User: The target is an HNH homing endonuclease, or possibly one domain of it. Where does this 78-residue minibinder sit on it?

Target sequence: MAYEYEEWKDVKGYEGFYEVSNLGNIKSLDRVIQRKTSNMKIKGRQMSQYLGNAGYPMVNLCINGKCKRHLVHRIVATAFLPNPLNKAYVNHIDGNKQNSNLENLEWSTPTENSIHAHEYGLANVSRGEKQHSAKLNEEKVKYIRESSKTVKELSLMFNVSEQAIRDVKNKRSWKHIS

Starting binder: SEEEELRRFEEAMAEILREFEQLIQDVRDGKVSKEEAHRRRIKLLQRASAIAGNDGQDFIARKLRRAFIPQFRAALSQ

Co-folded model of the target and the binder:
Amino acid sequence: MAYEYEEWKDVKGYEGFYEVSNLGNIKSLDRVIQRKTSNMKIKGRQMSQYLGNAGYPMVNLCINGKCKRHLVHRIVATAFLPNPLNKAYVNHIDGNKQNSNLENLEWSTPTENSIHAHEYGLANVSRGEKQHSAKLNEEKVKYIRESSKTVKELSLMFNVSEQAIRDVKNKRSWKHIS
Amino acid sequence: SEEEELRRFEEAMAEILREFEQLIQDVRDGKVSKEEAHRRRIKLLQRASAIAGNDGQDFIARKLRRAFIPQFRAALSQ
């Protein structure tokens, strides 16, 4: 990437031994191991990553001679992203399994992954769309018309008035979207 | 109550969305350094992840990540 801001956090379960960055890098830390005759210093290093059978980057992390394989994207999400609902999956927003950048990751469920397949960014709400469409687009309109959620829930999901939701559902707005 | 929890979630998400929009504008206006903008972006993403709700409410959180992150990167690239 042309610009890199890198922040490091402990890998959960490996505190003091390994850290992970918001960019998906993993490093071992400097530490001292006591031996019979002298202390031995071990220098930290960046950990090599490899692709597992499913195409996800993996890393081997070792404590006291015991090594385990870990999914890099789960290490990143666990370290940086709170998961209060204990969702089981980590989704790659851009669909690139090798992109473990923090901003590309989200905790998710199978249902949320289905909704994700239909989502597009709010990066540029076209000025050519109707005035109400500054907050709505074709994908949101389709979701609203197909949803079993209440008008109130949809209003808050999309940050538009309840009347705007009713207008979409009644085809008073966005008439050209079937 | 479930209604009160939903209102608190909705208010918290709306506030985070406003903060993202303001941060993008502050970067475009040069009011916030690139390094500080990145720190605030990470904290906003963490806050959004901390208050993620049920399937429908998480839709807003995903929109935040997908819509504003590319705009943020574009603003930093000038």
């Amino acid at each position: 990437m042309a610009y890199e801001y890198e922040e490091w956090k402990d890998v959960k379960g490996y505190e003091g031994f390994y850290e992970v960055s918001n960019l998906g890098n993993i490093k071992s830390l400097d530490r001292v191991i006591q031996r019979k005759t002298s202390n031995m210093k071990i220098k930290g290093r960046q950990m090599s990553q490899y692709l597992g059978n499913a195409g996800y980057p993996m890393v081997n992390l070792c404590i006291n001679g015991k090594c385990k394989r870990h999914l890099v994207h789960r290490i990143v999400a666990t370290a940086f992203l709170p998961n209060p609902l204990n969702k089981a999956y980590v989704n790659h927003i851009d669909g690139n399994k090798q992109n473990s950048n923090l901003e590309n990751l989200e905790w998710s469920t199978p249902t949320e992954n289905s909704i994700h397949a239909h989502e597009y960014g709010l990066a540029n709400v076209s000025r050519g769309e109707k005035q109400h469409s500054a907050k709505l687009n074709e994908e949101k309109v389709k979701y609203i018309r197909e949803s079993s959620k209440t008008v109130k829930e949809l209003s808050l999901m999309f940050n538009v008035s309840e009347q705007a939701i009713r207008d979409v559902k009644n085809k008073r707005s966005w008439k050209h979207i079937s | 109550s479930e209604e009160e929890e939903l209102r608190r979630f909705e208010e918290a998400m709306a506030e985070i969305l406003r903060e993202f929009e303001q941060l993008i504008q502050d970067v475009r206006d040069g009011k916030v350094s690139k390094e500080e903008a990145h720190r605030r972006r990470i904290k906003l993403l963490q806050r959004a992840s901390a208050i993620a709700g049920n399937d429908g409410q998480d839709f807003i959180a995903r929109k935040l990540r997908r819509a504003f992150i590319p705009q943020f990167r574009a603003a930093l690239s000038q």

Model: The site combines tyrosines near the target's N terminus, nonpolar residues in and around a loop, and several glutamates. The binder meets it with its second and third helices. All structures and outcomes here are computed, and none has been confirmed by experiment.

User: Is E35L a gain-of-affinity replacement?

Model: No, predicted affinity falls sharply. Binder Glu35, in helix 2, rests against target Tyr5, and with leucine there the binder cannot be placed reliably. The position may need a long side chain with a polar end. The starting sequence remains the working design.

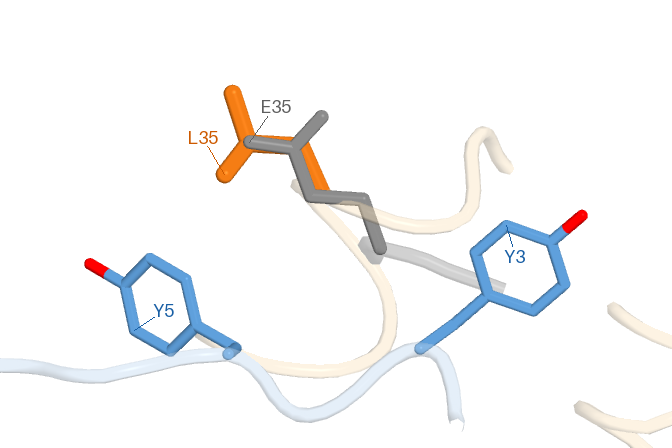
E35L near target Tyr3 and Tyr5, with the old side chain gray, the new one orange and target residues blue. These views use one predicted model apiece and draw its polar contacts as dashes; the text goes by what most predictions agree on, which may be fewer bonds.

User: With I69A, is binding tightened or loosened?

Model: Loosened a great deal, by the look of the prediction. Binder Ile69, in helix 3, lies against target Glu103, whereas the alanine variant has no dependable bound arrangement. A lone methyl group probably fills too little of that space.

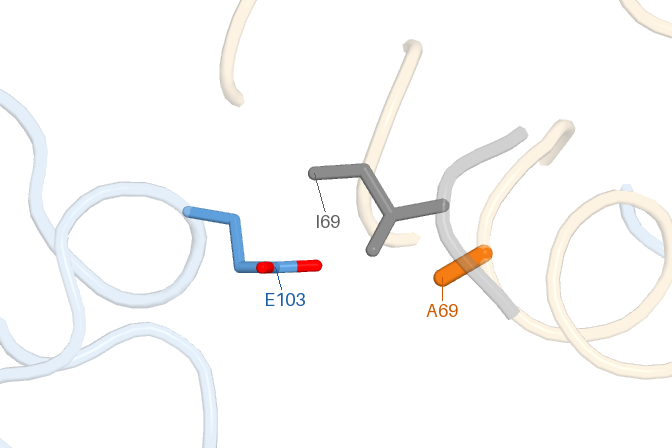
I69A near target Glu103, with the variant laid onto the earlier design's pose.

User: Could R73K boost the binder's hold on the target?

Model: Yes, it is predicted to boost binding, and this variant becomes the working design. Binder Arg73, in helix 3, forms a salt bridge with target Glu103, while lysine has no lasting partner. The binder shifts: its Ser49 trades a backbone hydrogen bond to target Pro82 for packing against that residue, and its Asp58 meets target Leu85. Binder Phe59 also leaves target Ile115, so the contacts do not clearly explain the gain.

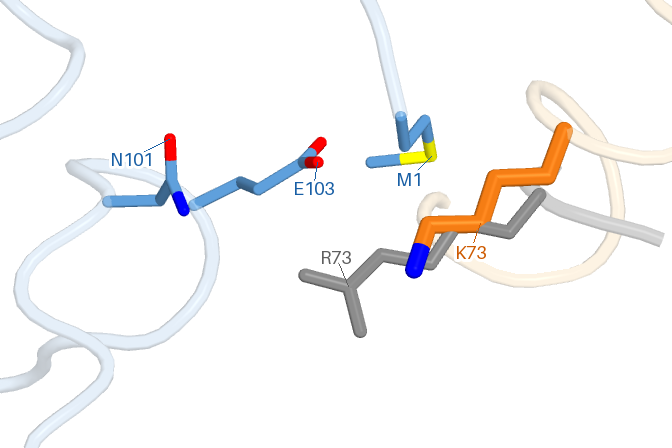
R73K with target Met1, Asn101 and Glu103.

User: Does the A50E variant weaken or strengthen the association?

Model: It greatly weakens the modelled association. Binder Ala50, in helix 2, sits against target Pro82. Glutamate keeps that contact, but the binder moves, separating its Arg39 from target Tyr5 and its Asp58 from target Leu85. A larger, charged group plausibly fits poorly beside the nonpolar proline ring.

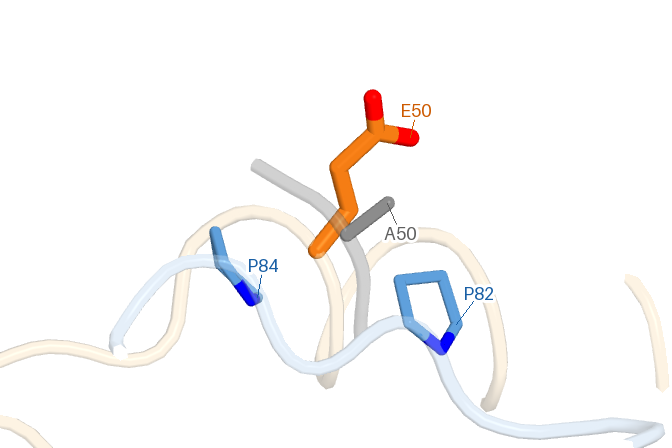
A50E with target Pro82 and Pro84.

User: Predict the consequence of R65K for target engagement.

Model: Probably weaker engagement, so arginine stays. In the working design, Arg65 of helix 3 only grazes target Glu106, and lysine brushes target Ile93, Leu105 and Glu106. The charge is preserved, yet the binder shifts and its Asp58 leaves target Leu85. That movement may matter more than these faint local contacts.

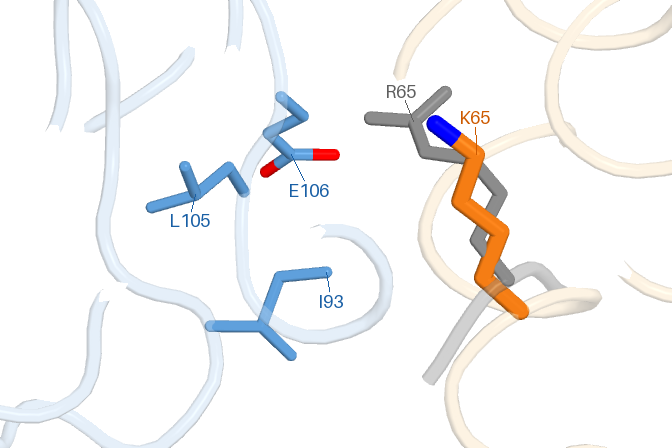
R65K near target Ile93, Leu105 and Glu106, with the old binder laid onto the new pose.

User: Does I69V bring a gain in affinity?

Model: No, computed affinity is much lower. Binder Ile69 now lightly touches target Ile93 and Glu103, and valine, one carbon smaller, reaches only Glu103. The binder also repositions, again parting its Asp58 from target Leu85. Such light contacts hardly account for so large a loss.

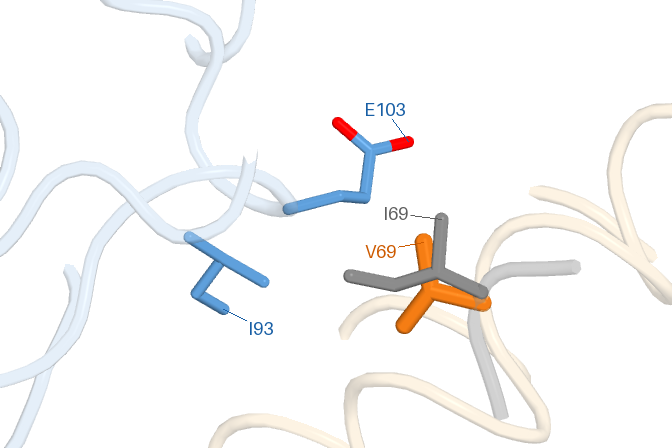
I69V with target Ile93 and Glu103.

User: With I69K, is binding tighter or looser?

Model: Much looser, according to the prediction, which finds no convincing placement for the binder. Lysine could in principle pair with target Glu103, but it also puts a flexible, charged chain where a branched hydrocarbon meets target Ile93. The nonpolar shape seems more useful here than an opposite charge.

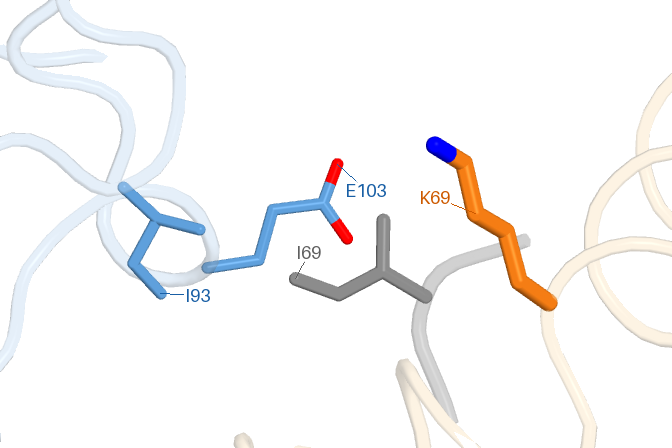
I69K near target Ile93 and Glu103, with the variant laid onto the earlier design's pose.

User: Could I42N boost binding?

Model: No, it is expected to reduce binding severely. Binder Ile42, in helix 2, nestles among target Tyr5, Asn22 and Leu102, and with asparagine no well-defined complex emerges. A short polar amide is probably a poor substitute for hydrocarbon between an aromatic ring and a leucine.

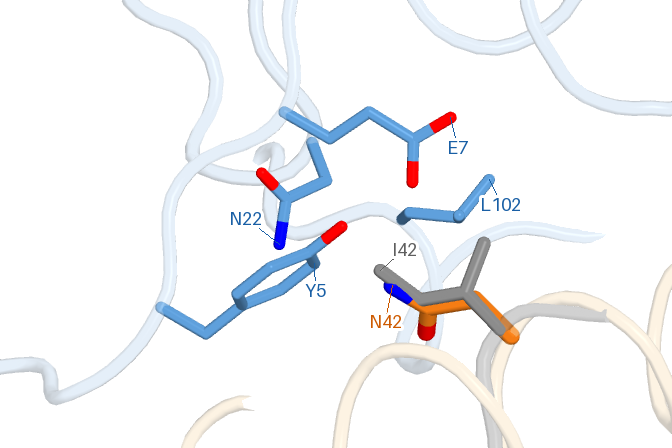
I42N near target Tyr5, Glu7, Asn22 and Leu102, with the variant laid onto the earlier design's pose.

User: Does I42H weaken or strengthen the association?

Model: It weakens the predicted association by a wide margin, leaving the binder's position uncertain. Histidine offers more bulk than asparagine, but its flat, polar ring presumably cannot reproduce the fit of isoleucine against target Tyr5 and Leu102.

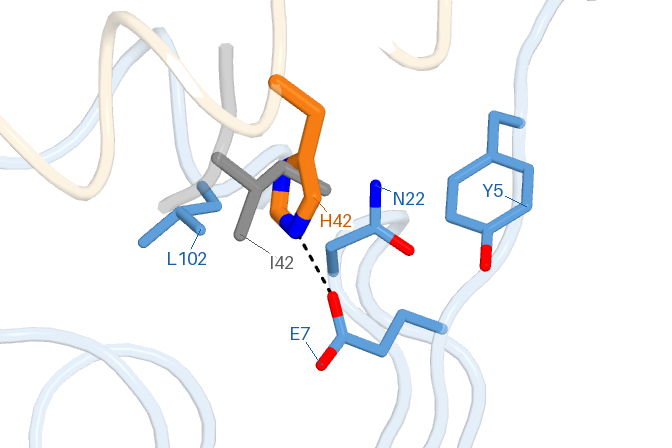
I42H with target Tyr5, Glu7, Asn22 and Leu102.

User: Predict what K34R/G56A/I60P does to target engagement.

Model: Probably far weaker engagement. In binder helix 2, Arg34 reaches target Tyr3, where Lys34 had no regular contact. In helix 3, neither glycine nor alanine at position 56 holds onto the target, and Pro60 gives up the contacts of Ile60 with target Met157 and Phe158. The binder shifts as well. Proline tends to disrupt helices and is a reasonable suspect, but the three replacements cannot be judged separately, and none is kept.

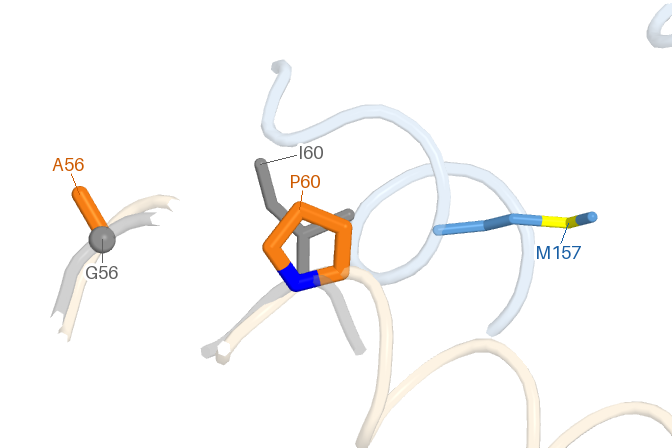
G56A/I60P near target Met157, with the old binder laid onto the new pose.

User: Is R66K a gain-of-affinity replacement?

Model: No, modelled affinity drops steeply. Binder Arg66, in helix 3, lies against target Ile93 and His116, hydrogen bonds to that histidine, and forms salt bridges with target Glu106 and Glu119. The lysine variant cannot be docked with any certainty. Positive charge alone appears insufficient, perhaps because arginine's broad guanidinium group can serve several partners at once.

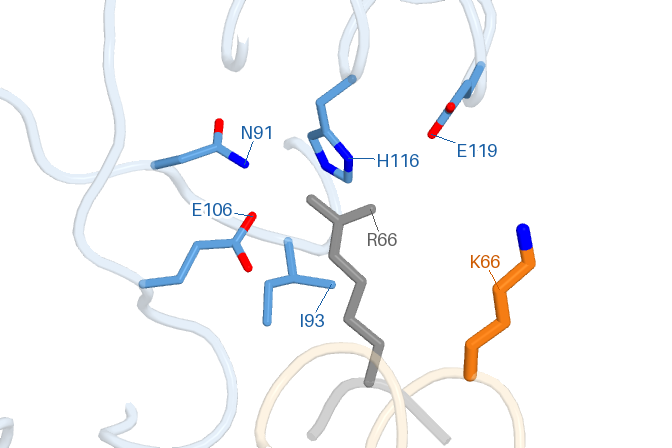
R66K near target Asn91, Ile93, Glu106, His116 and Glu119, with the variant laid onto the earlier design's pose.

User: With H38Q, is binding tightened or loosened?

Model: Tightened, going by the prediction, so H38Q joins R73K in the working design. Binder His38, in helix 2, leans on target Tyr5. Glutamine keeps that contact and adds a hydrogen bond to the backbone of the same tyrosine as the binder adjusts. Its flexible amide may reach a backbone group that the rigid ring cannot.

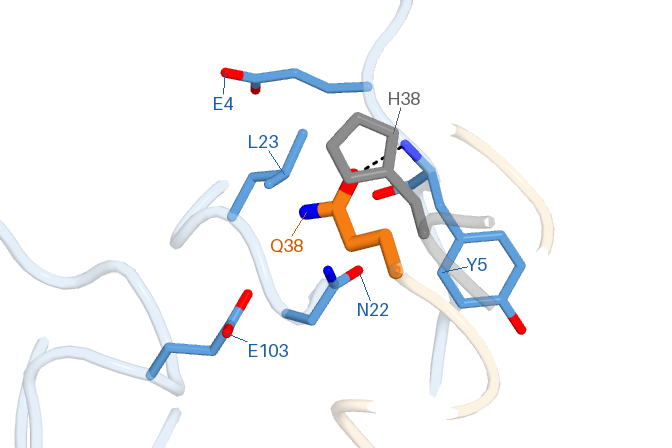
H38Q with target Glu4, Tyr5, Asn22, Leu23 and Glu103.

User: Could K73P boost the binder's grip?

Model: No, predicted binding is much reduced, with no trustworthy bound structure. Binder Lys73 has no persistent target contact to lose, so the cause probably lies within the binder. Proline lacks the backbone NH used in helical hydrogen bonding and may distort helix 3.

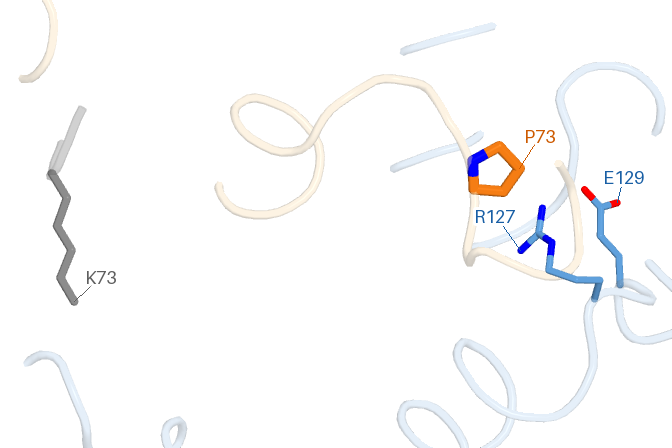
K73P near target Arg127 and Glu129, with the variant laid onto the earlier design's pose.

User: With binder Gln38 now in place, does I42H weaken or strengthen the association?

Model: It again weakens the computed association greatly. Binder Ile42 still fits among target Tyr5, Asn22 and Leu102, and histidine leaves the complex poorly defined. The preference for isoleucine thus holds with either residue one helical turn away at position 38.

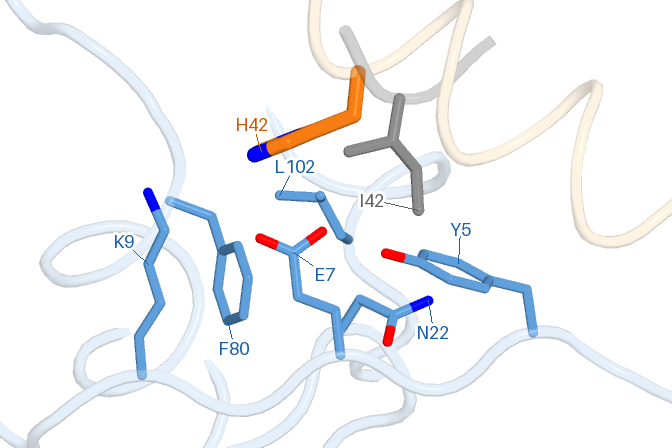
I42H near target Tyr5, Glu7, Lys9, Asn22, Phe80 and Leu102, with the variant laid onto the earlier design's pose.

User: Predict the consequence of E35R/G53V/I69V for target engagement.

Model: Probably stronger engagement, and all three enter the working design. Where binder Glu35 meets only target Tyr5, Arg35 stretches along target Tyr3, Glu4 and Tyr5. Binder position 53, in a loop, skims target Leu85 as either glycine or valine, and binder Val69 rests on target Glu103 as Ile69 does just before the change.

A long, positive side chain plausibly suits that aromatic, acidic stretch, but no variant isolates E35R, so the credit belongs to the group. I69V alone fares very badly in an earlier background, which suggests that its effect depends on the rest of the binder.

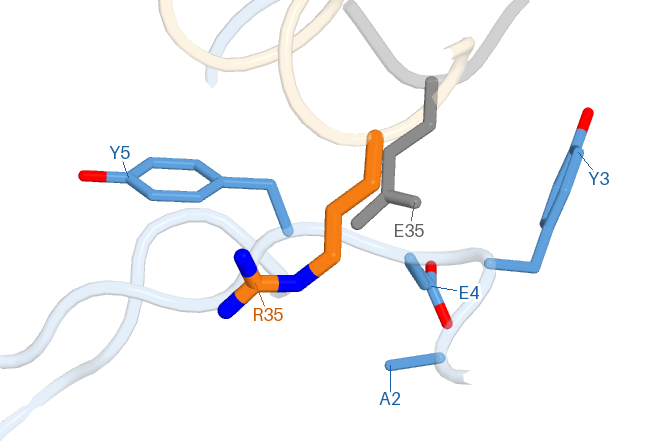
E35R with target Ala2, Tyr3, Glu4 and Tyr5.

User: Which design is best overall?

Model: The one carrying E35R/H38Q/G53V/I69V/R73K. It is predicted to bind far better than the starting design, and its interface is modelled with confidence.

Final sequence: SEEEELRRFEEAMAEILREFEQLIQDVRDGKVSKREAQRRRIKLLQRASAIAVNDGQDFIARKLRRAFVPQFKAALSQ

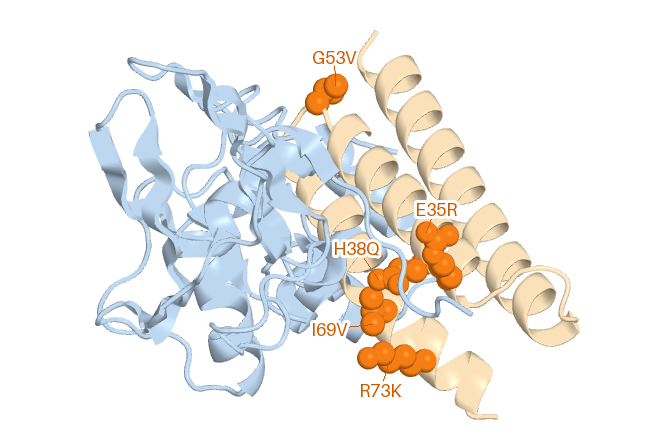
The whole final complex, with the target pale blue, the binder pale orange and the side chains that differ from the start as orange spheres.

User: What does this target want from a binder?

Model: On binder helix 2, the predictions favor a branched, nonpolar Ile42 among target Tyr5, Asn22 and Leu102, a Gln38 amide that reaches the backbone of target Tyr5, and a small Ala50 against target Pro82. Binder Arg35 covers the target's N-terminal stretch, though it is favored only as part of a combination. Binder Arg41 and Lys43 form salt bridges with target Glu103 and Glu7, respectively, but no variant tests them.

On helix 3, they favor arginine at position 66, against target Ile93 and Glu106, and also at position 65. Position 69 suits a branched, nonpolar residue, with valine acceptable only in some contexts, and lysine does better than arginine at position 73. Binder Ile60, beside target Phe158, seems worth keeping on less direct evidence.

In the binder, the predictions argue against asparagine or histidine at 42, leucine at 35, glutamate at 50, alanine or lysine at 69, and proline within helix 3. They also caution against treating arginine and lysine as interchangeable, since the same swap helps at one position and hurts at two others.